# Minibinder design against a bacterial cysteine hydrolase

The target is a bacterial cysteine hydrolase.

Target sequence: MSTALILIDIQNDYFPNGKMELSNPITAAENAGKLLEWFRQKQGHIFHVQHISLQEGAGFFLPNTEGVKINESVLPLEHENIIIKHRPNSFFKTELESKLRENGITKLVICGMMTHMCIDATVRAAKDLGFECTLIEDACATRDLSYQEKKVPADHVHYAFISALNGIYANVVSTEDFLQQTGF

Starting binder: MIEEIKELLKEITEEIRALARQIAAIRLYNGENKTEPSEEQKAERERLREEIRFLARIYRRLLDELRELENQ

Predicted starting complex, target first:
């Protein structure tokens, strides 16, 4: 059975000294690195999704910056797939779906950033496209949000979105639980 | 031979992680001090990245060799 790892937007602007530093991005990226190691040793399929902002006035992930580069914790190997996107949904106007289909992929293991944005959009799209999704919650990170004067701490944002996705859209597990289960 | 390759892959993984931690330390230093990286820090960062890329290429070749041996 073909399962693929999808690493979404683990890029330097989300890290210290970046333009959009998240809450605890290093811990999430370390967990993503463990997943990446596991898939490499199993010779599994690996897709790195890289967001590049093309809008005028964009504040991060700008072309030709340190911020747009994939973080060294999950640095792609030379022959691993890199999917470039410009919108939150990793399938929108990208080669991701076609490359997954041509490799016979029916199951996705998803990790990355941000929980409330690109992760949310991509998981929902993947389910609607017929993929079976596993979401690795502690390999995802997000930031504080606010609406007007109403502030939501990053951990509340994270678990609100994780909870909403769990069940109908994805099977949510931890990195440790995924690695201990040993199955595709 | 298969066991030796698996051990080499593990060692290369640990080395790559150690190099990545050094890059992260530069990033953390500048984040805490609200400074841009010095030219010396930029050069060190690039040197570490080149070393990671080299190890990643070796890793890939060893994975391919392992795959062939397991498919006998």
């Amino acid at each position: 059975m073909s399962t693929a790892l999808i690493l979404i937007d683990i890029q330097n602007d989300y890290f210290p000294n970046g333009k959009m530093e998240l809450s605890n991005p290093i811990t999430a990226a370390e967990n993503a690195g463990k997943l990446l190691e596991w898939f490499r040793q199993k010779q599994g399929h690996i897709f790195h999704v890289q967001h590049i902002s093309l809008q005028e006035g964009a504040g991060f992930f700008l072309p030709n910056t340190e911020g747009v580069k994939i973080n060294e914790s999950v640095l792609p190997l030379e022959h691993e797939n890199i999917i470039i996107k410009h919108r939150p949904n990793s399938f929108f106007k990208t080669e991701l779906e076609s490359k997954l289909r041509e490799n016979g992929i029916t199951k996705l293991v998803i990790c990355g950033m941000m929980t409330h944005m690109c992760i949310d959009a991509t998981v929902r799209a993947a389910k609607d496209l017929g993929f079976e999704c596993t979401l690795i919650e502690d390999a995802c990170a997000t930031r504080d949000l606010s609406y007007q004067e109403k502030k939501v701490p990053a951990d509340h944002v994270h678990y609100a979105f994780i909870s909403a996705l769990n069940g109908i859209y994805a099977n949510v597990v931890s990195t440790e639980d995924f690695l201990q289960q040993t199955g595709f | 031979m298969i066991e030796e390759i698996k051990e080499l892959l593990k060692e290369i993984t640990e080395e790559i992680r150690a190099l990545a931690r050094q890059i992260a330390a530069i990033r953390l230093y500048n984040g805490e001090n609200k400074t841009e990286p010095s030219e010396e820090q930029k050069a060190e960062r690039e040197r570490l990245r080149e070393e990671i890329r080299f190890l990643a290429r070796i890793y890939r070749r060893l994975l391919d060799e392992l795959r062939e041996l397991e498919n006998q």

All structures and binding outcomes here come from computation, and none has been measured.

## The two binder helices

Step 1 swaps R17K in helix 1 and R49M in helix 2, and predicted affinity is lower. Neither the start nor the variant is placed reliably on the target, so contacts cannot explain the difference. The start remains the incumbent.

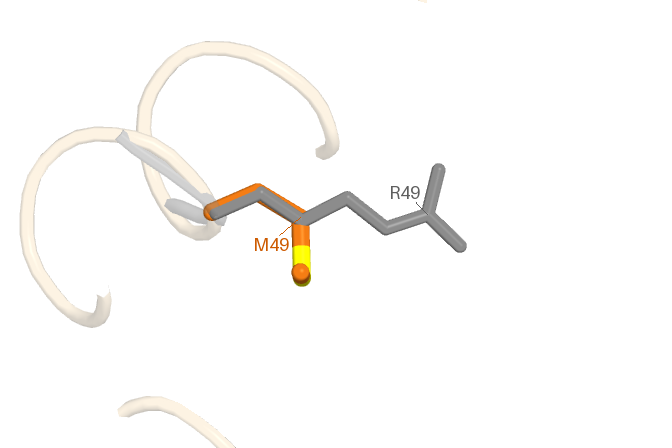
R49M, with the old binder laid onto the new pose and no target residue near enough to draw; close-ups show old side chains in gray, new ones in orange and target residues in blue. In every panel, a dashed line is a polar contact in that particular model; some don't hold up in repeat predictions, and the text doesn't count them.

Step 2 makes the single swap I58E in helix 2, which is expected to enhance affinity. The model now settles on a pose, yet binder E58 has no consistent partner on the target. Any benefit is probably indirect, perhaps from putting a charge where a hydrophobic side chain was exposed. This variant becomes the incumbent.

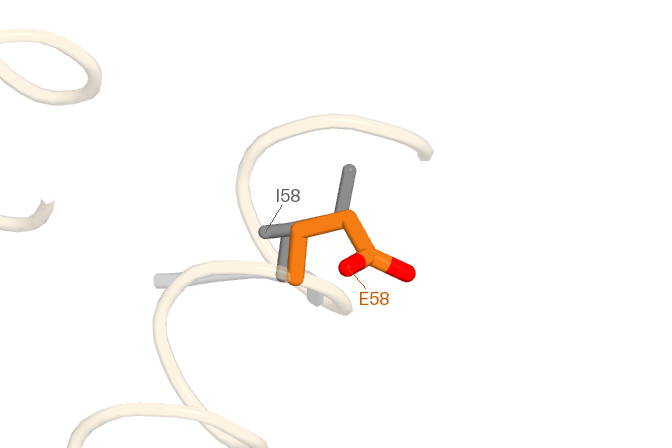
I58E, with no target residue near enough to draw.

Step 3 combines R27W, R49V and Y59H, and predicted affinity falls sharply. In the incumbent, binder R27 rests against target N12 and P16, and binder Y59 against target R40 and L77. Binder R49 forms salt bridges with target E66 and E72, despite the like charge of target K69 nearby. The variant has no dependable pose and is dropped. Valine cannot keep those salt bridges, but the blame cannot be assigned to one swap.

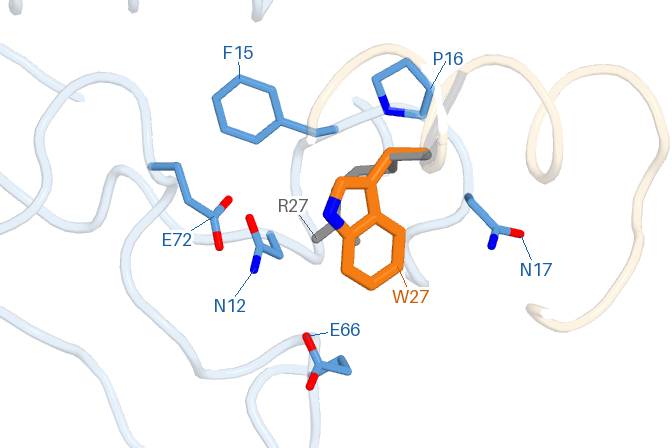
R27W, laid onto the earlier pose, with target N12, F15, P16, N17, E66 and E72.

In step 4, G31E and E65I are expected to reduce affinity greatly. Binder G31, at the end of helix 1, only grazes target N17, and binder E65 has no regular contact, so these contacts say little about why the pose becomes uncertain. Glycine may provide a backbone shape or clearance that glutamate cannot. Neither swap is kept.

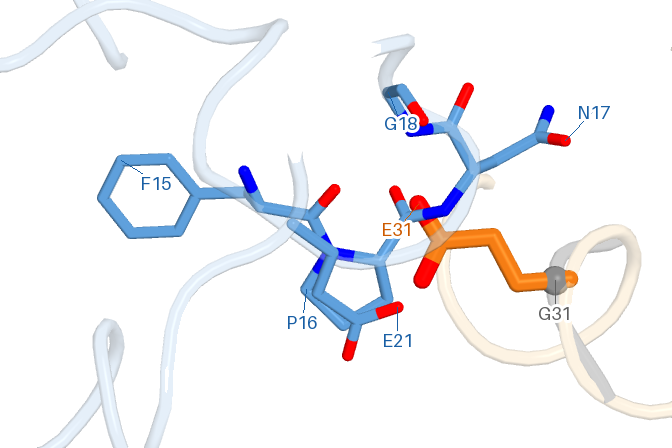
G31E, laid onto the earlier pose, with target F15, P16, N17, G18 and E21.

## The middle of helix 1 and the helix 2 face

Step 5 introduces T13V and R17H, one turn apart on helix 1, and predicted affinity is much higher. Binder T13 lay against target E37, while valine also reaches R40 and Q41. Binder R17 formed a salt bridge with target E37, whereas histidine nestles against L36, E37 and R40 and hydrogen-bonds to R40. Compact side chains plausibly fit better against the aliphatic stems of these mostly polar residues.

The pose shifts as well. Binder K10, I16 and A24 gain target Q41, L77 and E72 respectively, while binder A20 leaves E72 and binder R45 and R49 leave E66. The credit belongs to the pair, and both swaps enter the incumbent.

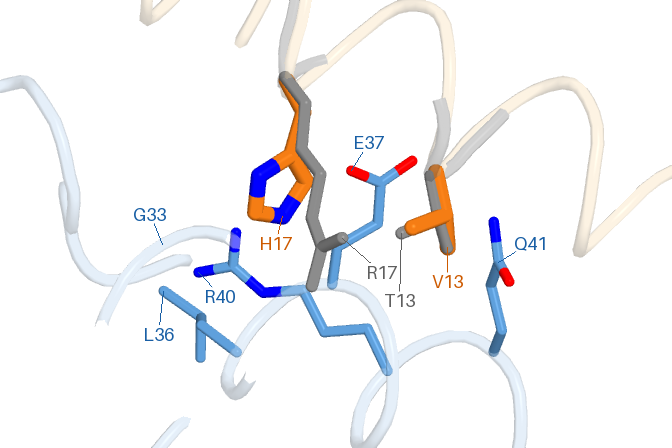
R17H and T13V, with the old binder laid onto the new pose, beside target G33, L36, E37, R40 and Q41.

Step 6 tries R60K in helix 2 and leaves predicted affinity essentially unchanged. Lysine lies against target H79 as arginine did, and binder L66 picks up target Q43. Either long, basic side chain seems adequate, and the incumbent keeps R60.

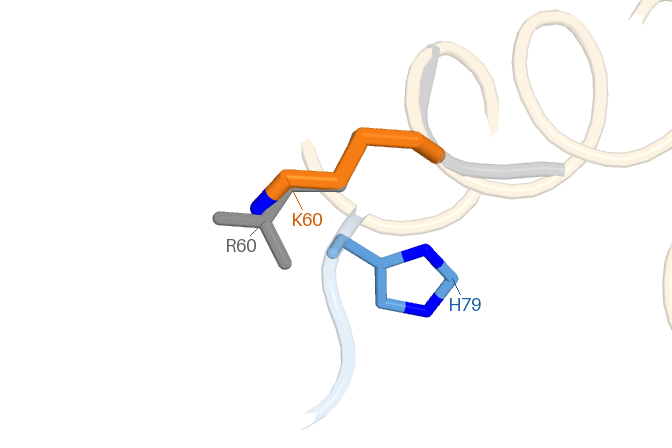
R60K beside target H79.

Step 7 brings together I16V, A24L and R27W, with much lower predicted affinity. In the incumbent, binder I16 leans on target L77 and binder A24 on target E72 and S73. Binder R27 hydrogen-bonds to target N12 and pairs with the acids E66 and E72. The variant shortens the first side chain, enlarges the second and uncharges the third, and no reliable pose remains to show which matters. It is set aside.

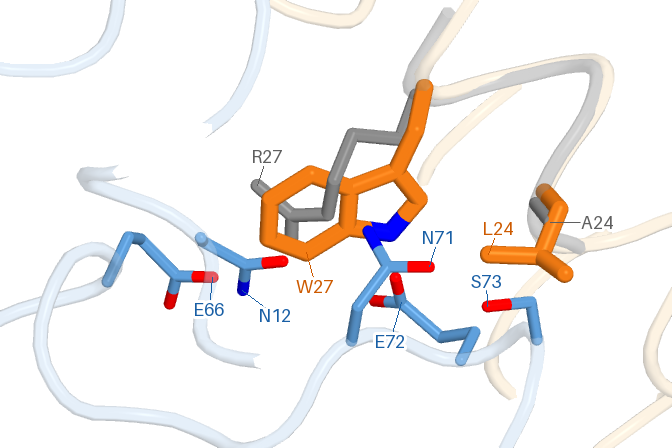
R27W and A24L, laid onto the earlier pose, with target N12, E66, N71, E72 and S73.

Step 8 makes H17R, A24L and K42L, which are expected to reduce affinity substantially. Arginine at binder position 17 regains the salt bridge with target E37 but gives up histidine's fit against L36 and R40. Binder L24 meets target I26, where alanine met E72 and S73, and position 42 stays clear of the target. As the pose shifts, binder V13 loses target R40 and Q41, binder I16 loses L77, and binder E14 approaches the like-charged E37. The incumbent stands.

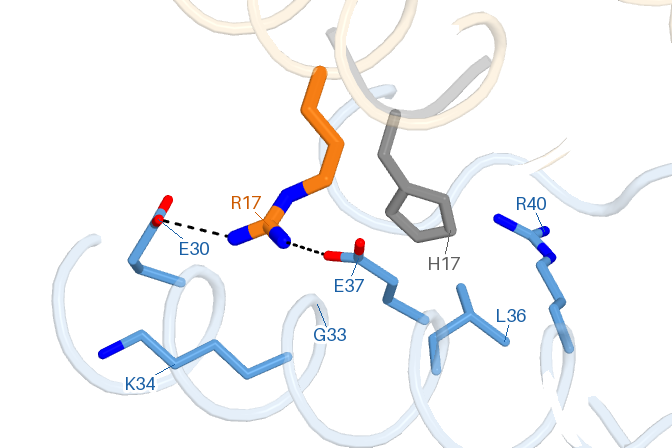
H17R among target E30, G33, K34, L36, E37 and R40.

With R27N, Y59T and R60T in step 9, predicted affinity drops steeply. Binder N27 hydrogen-bonds to target E72 but lacks arginine's salt bridges and its hold on N12. Binder Y59 had hydrogen-bonded to the target R40 backbone and, like R60, rested on H79, which both threonines merely brush. Binder L63 gains H79, but A24 and A56 lose their target contacts. The shorter side chains probably lack the necessary reach, and none is kept.

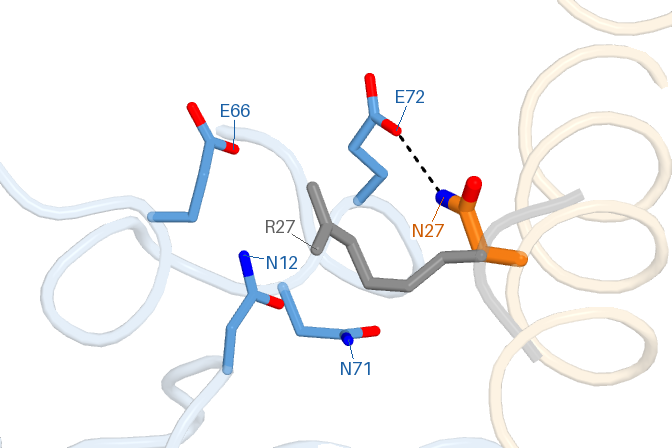
R27N with target N12, E66, N71 and E72.

Step 10 applies H17R and A24L alone, and predicted affinity is far lower, so the loss in step 8 did not require K42L. Binder R17 again trades histidine's close fit for a salt bridge with target E37, and binder L24 meets target I26. In the shifted pose, binder R45 and R49 pair with target E66, but R49 nears the like-charged K69 and binder K10 leaves Q41. New salt bridges evidently need not compensate for lost packing. The incumbent is unchanged.

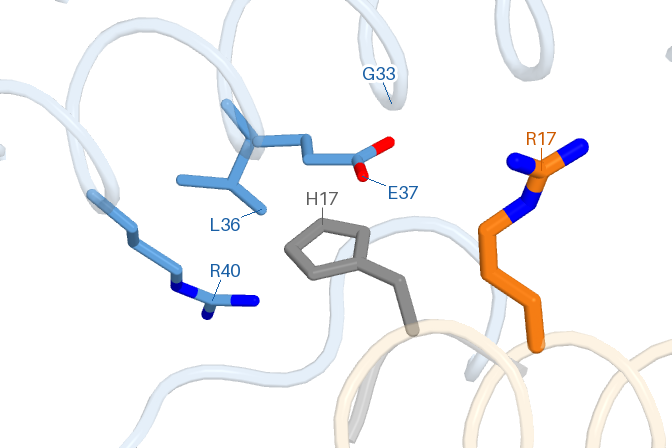
H17R with target G33, L36, E37 and R40.

## The first half of helix 1 and the helix 2 face

Step 11 tests L9F alone, a swap expected to reduce affinity greatly. Binder L9 only skims target Q43, and phenylalanine does no more than skim E37 and Q41. Meanwhile binder K10 loses its packing against target Q41, and the distant binder A24 loses E72 and S73. The larger ring may nudge the whole helix out of position. L9 stays.

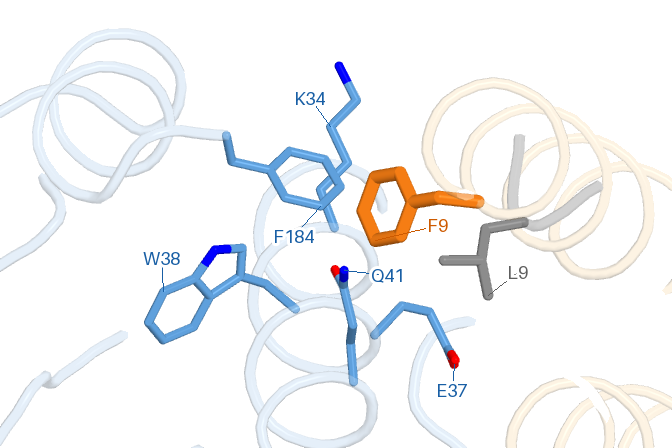
L9F, with the old binder laid onto the new pose, near target K34, E37, W38, Q41 and F184.

For V13F, A20V and Y59I in step 12, predicted affinity is much lower. Binder V13 had fitted against target E37, R40 and Q41, binder A20 had lightly touched E72, and binder Y59 had linked the R40 backbone with H79. The variant cannot be placed with confidence and is discarded. Crowding at positions 13 and 20 and the missing tyrosine hydroxyl are all plausible causes.

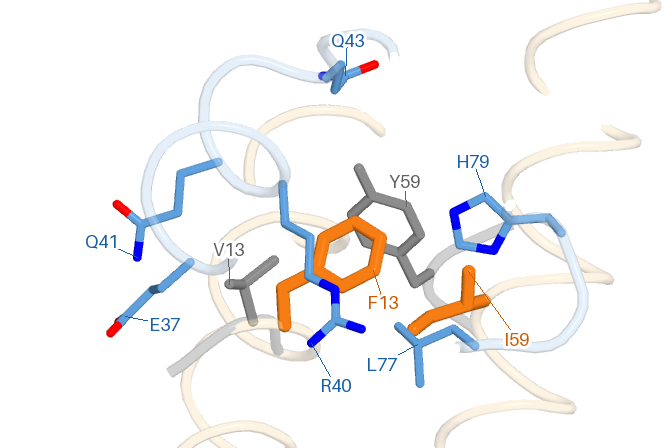
V13F and Y59I with target E37, R40, Q41, Q43, L77 and H79.

Step 13 swaps L9E, E14D and R49Q, and a large loss of affinity is predicted. Binder L9 and E14 had only glancing contacts, with target Q43 and with E37 and Q41 respectively, while binder R49 had a salt bridge to target E72. The pose becomes uncertain. Losing that bridge may contribute, as may aspartate's poor helix propensity or a charge at position 9. The incumbent holds.

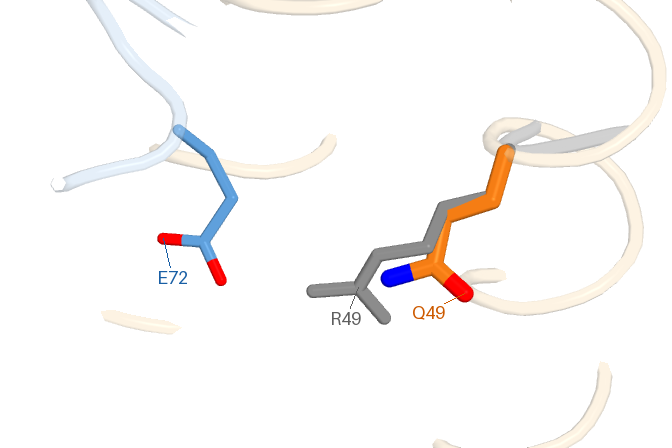
R49Q, laid onto the earlier pose, beside target E72.

## The C-terminal end of helix 1

Step 14 combines A24L, R27W and L28R, which together are expected to enhance affinity. Binder L24 spreads across target I26, A29, E30 and S73, where alanine reached only E72 and S73. Binder W27 gives up arginine's salt bridges but lies against target N12 and F15 and hydrogen-bonds to E72. Binder R28 keeps leucine's contact with target I26 and adds a salt bridge to E30. Elsewhere, binder A20 meets target S73, R21 pairs with E37, and the T35 backbone hydrogen-bonds to N17.

All three swaps join the incumbent. A24L and R27W also appeared in step 7, with I16V in place of L28R. Their value therefore seems to depend on R28, on keeping I16, or on both.

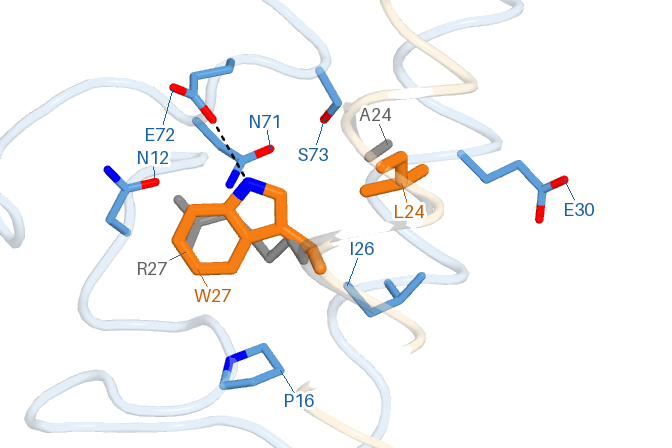
R27W and A24L, with the old binder laid onto the new pose, among target N12, P16, I26, E30, N71, E72 and S73.

Step 15 makes the lone swap G31L, and predicted affinity falls a long way. Leucine presses on target P16, which glycine only grazed, and binder W27 and Y59 also gain contacts. However, binder H17 no longer packs against target R40, and binder R45 loses its salt bridge to E72. Together with step 4, this suggests that a side chain here disturbs the helix end or its seating. G31 is retained.

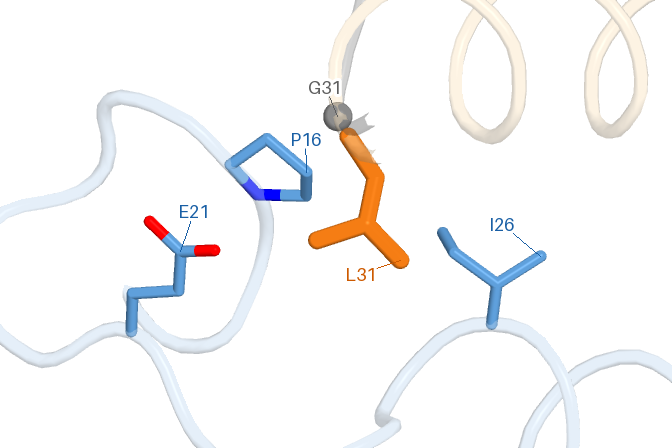
G31L with target P16, E21 and I26.

## The flanks at target Q41 and E72

Step 16 pairs K10A with R60K, and predicted affinity stays about level. Binder A10 loses lysine's packing against target Q41 but keeps the backbone hydrogen bond, which needs no side chain. Binder K60 slips off target H79 to brush E78, while binder L63 takes up H79. Neither original side chain appears critical, though the incumbent keeps both.

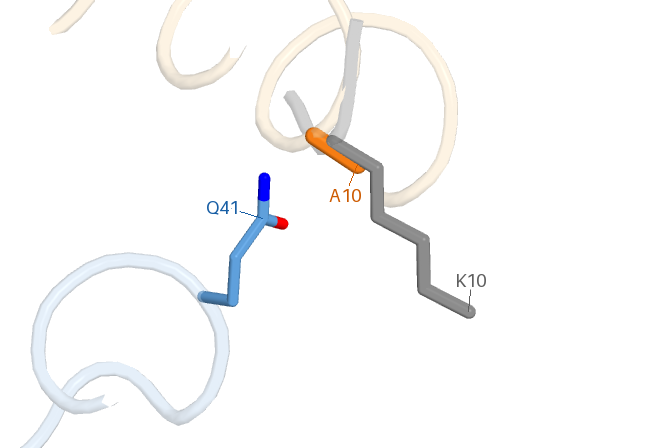
K10A beside target Q41.

In step 17, V13S and R49N are expected to reduce affinity. Serine makes only faint contact with target R40 and Q41, where valine sat firmly, and the backbone hydrogen bond from binder K10 to Q41 disappears. Binder N49 still meets target E72, but with a neutral hydrogen bond in place of a salt bridge. Either change could account for the loss, and neither is adopted.

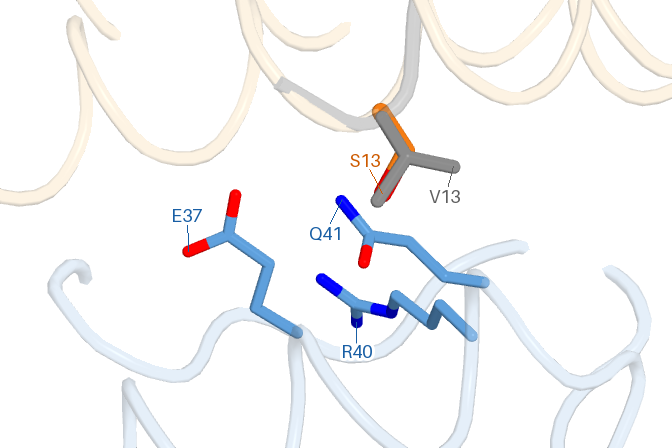
V13S with target E37, R40 and Q41.

Step 18 tries A20N, I23K and R28V, giving far lower predicted affinity. Binder N20 only grazes target S73, which alanine fitted against. Binder K23 lies on target E72 as isoleucine did, without gaining a salt bridge. Binder V28 keeps target I26 but cannot pair with E30. Binder L24 also loses target A29, and W27 and R45 lose their polar links to E72. Several contacts loosen together, so no single cause stands out, and the incumbent remains.

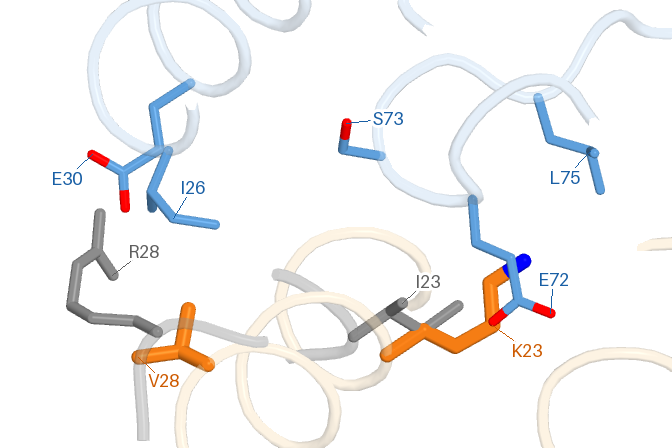
I23K and R28V with target I26, E30, E72, S73 and L75.

## The design and its binding surface

The best design is the incumbent from step 14, carrying T13V, R17H, A24L, R27W, L28R and I58E. It has a confidently modelled interface and much higher predicted affinity than the start.

Final binder: MIEEIKELLKEIVEEIHALARQILAIWRYNGENKTEPSEEQKAERERLREEIRFLAREYRRLLDELRELENQ

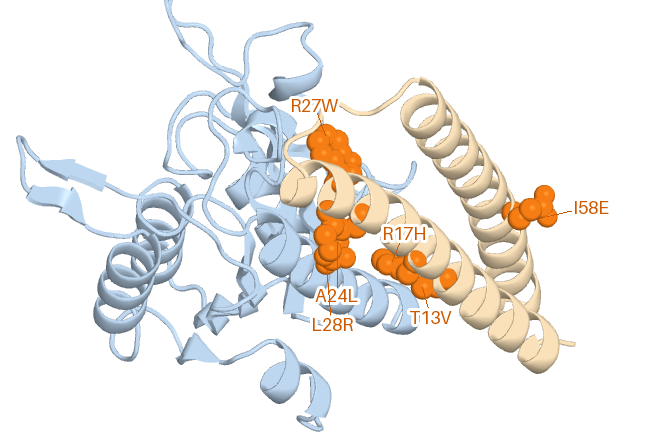
The final complex, with the target in pale blue, the binder in pale orange and side chains that differ from the start as orange spheres.

The predictions favor a binder whose first helix fits closely along the target helix running from I26 to Q41. Near target L36, E37, R40 and Q41, they favor a compact hydrophobic valine at binder position 13 and a histidine at 17 that both packs and hydrogen-bonds. Binder I16 covers target L77, and the small A20 sits against S73. Further along, the favored combination is leucine at 24 over target I26 and A29, tryptophan at 27 against N12 and F15, and arginine at 28 reaching E30. These positions are supported as groups, since their swaps are never tested singly.

Around that core, the models place binder R21 opposite target E37, and binder R45 and R49 opposite E72. Binder I52, A56 and Y59 cover target L75, L77 and H79. Positions 10 and 60 tolerate the swaps tried, and glutamate is favored over isoleucine at 58, away from the interface.

The clearest swaps to avoid are L9F and G31L, each of which sharply lowers predicted affinity by itself. Variants that replace binder R49 or Y59, or return position 17 to arginine, also fare poorly in the predictions, though always alongside other swaps. An added contact appears worthwhile only when the rest of helix 1 stays seated.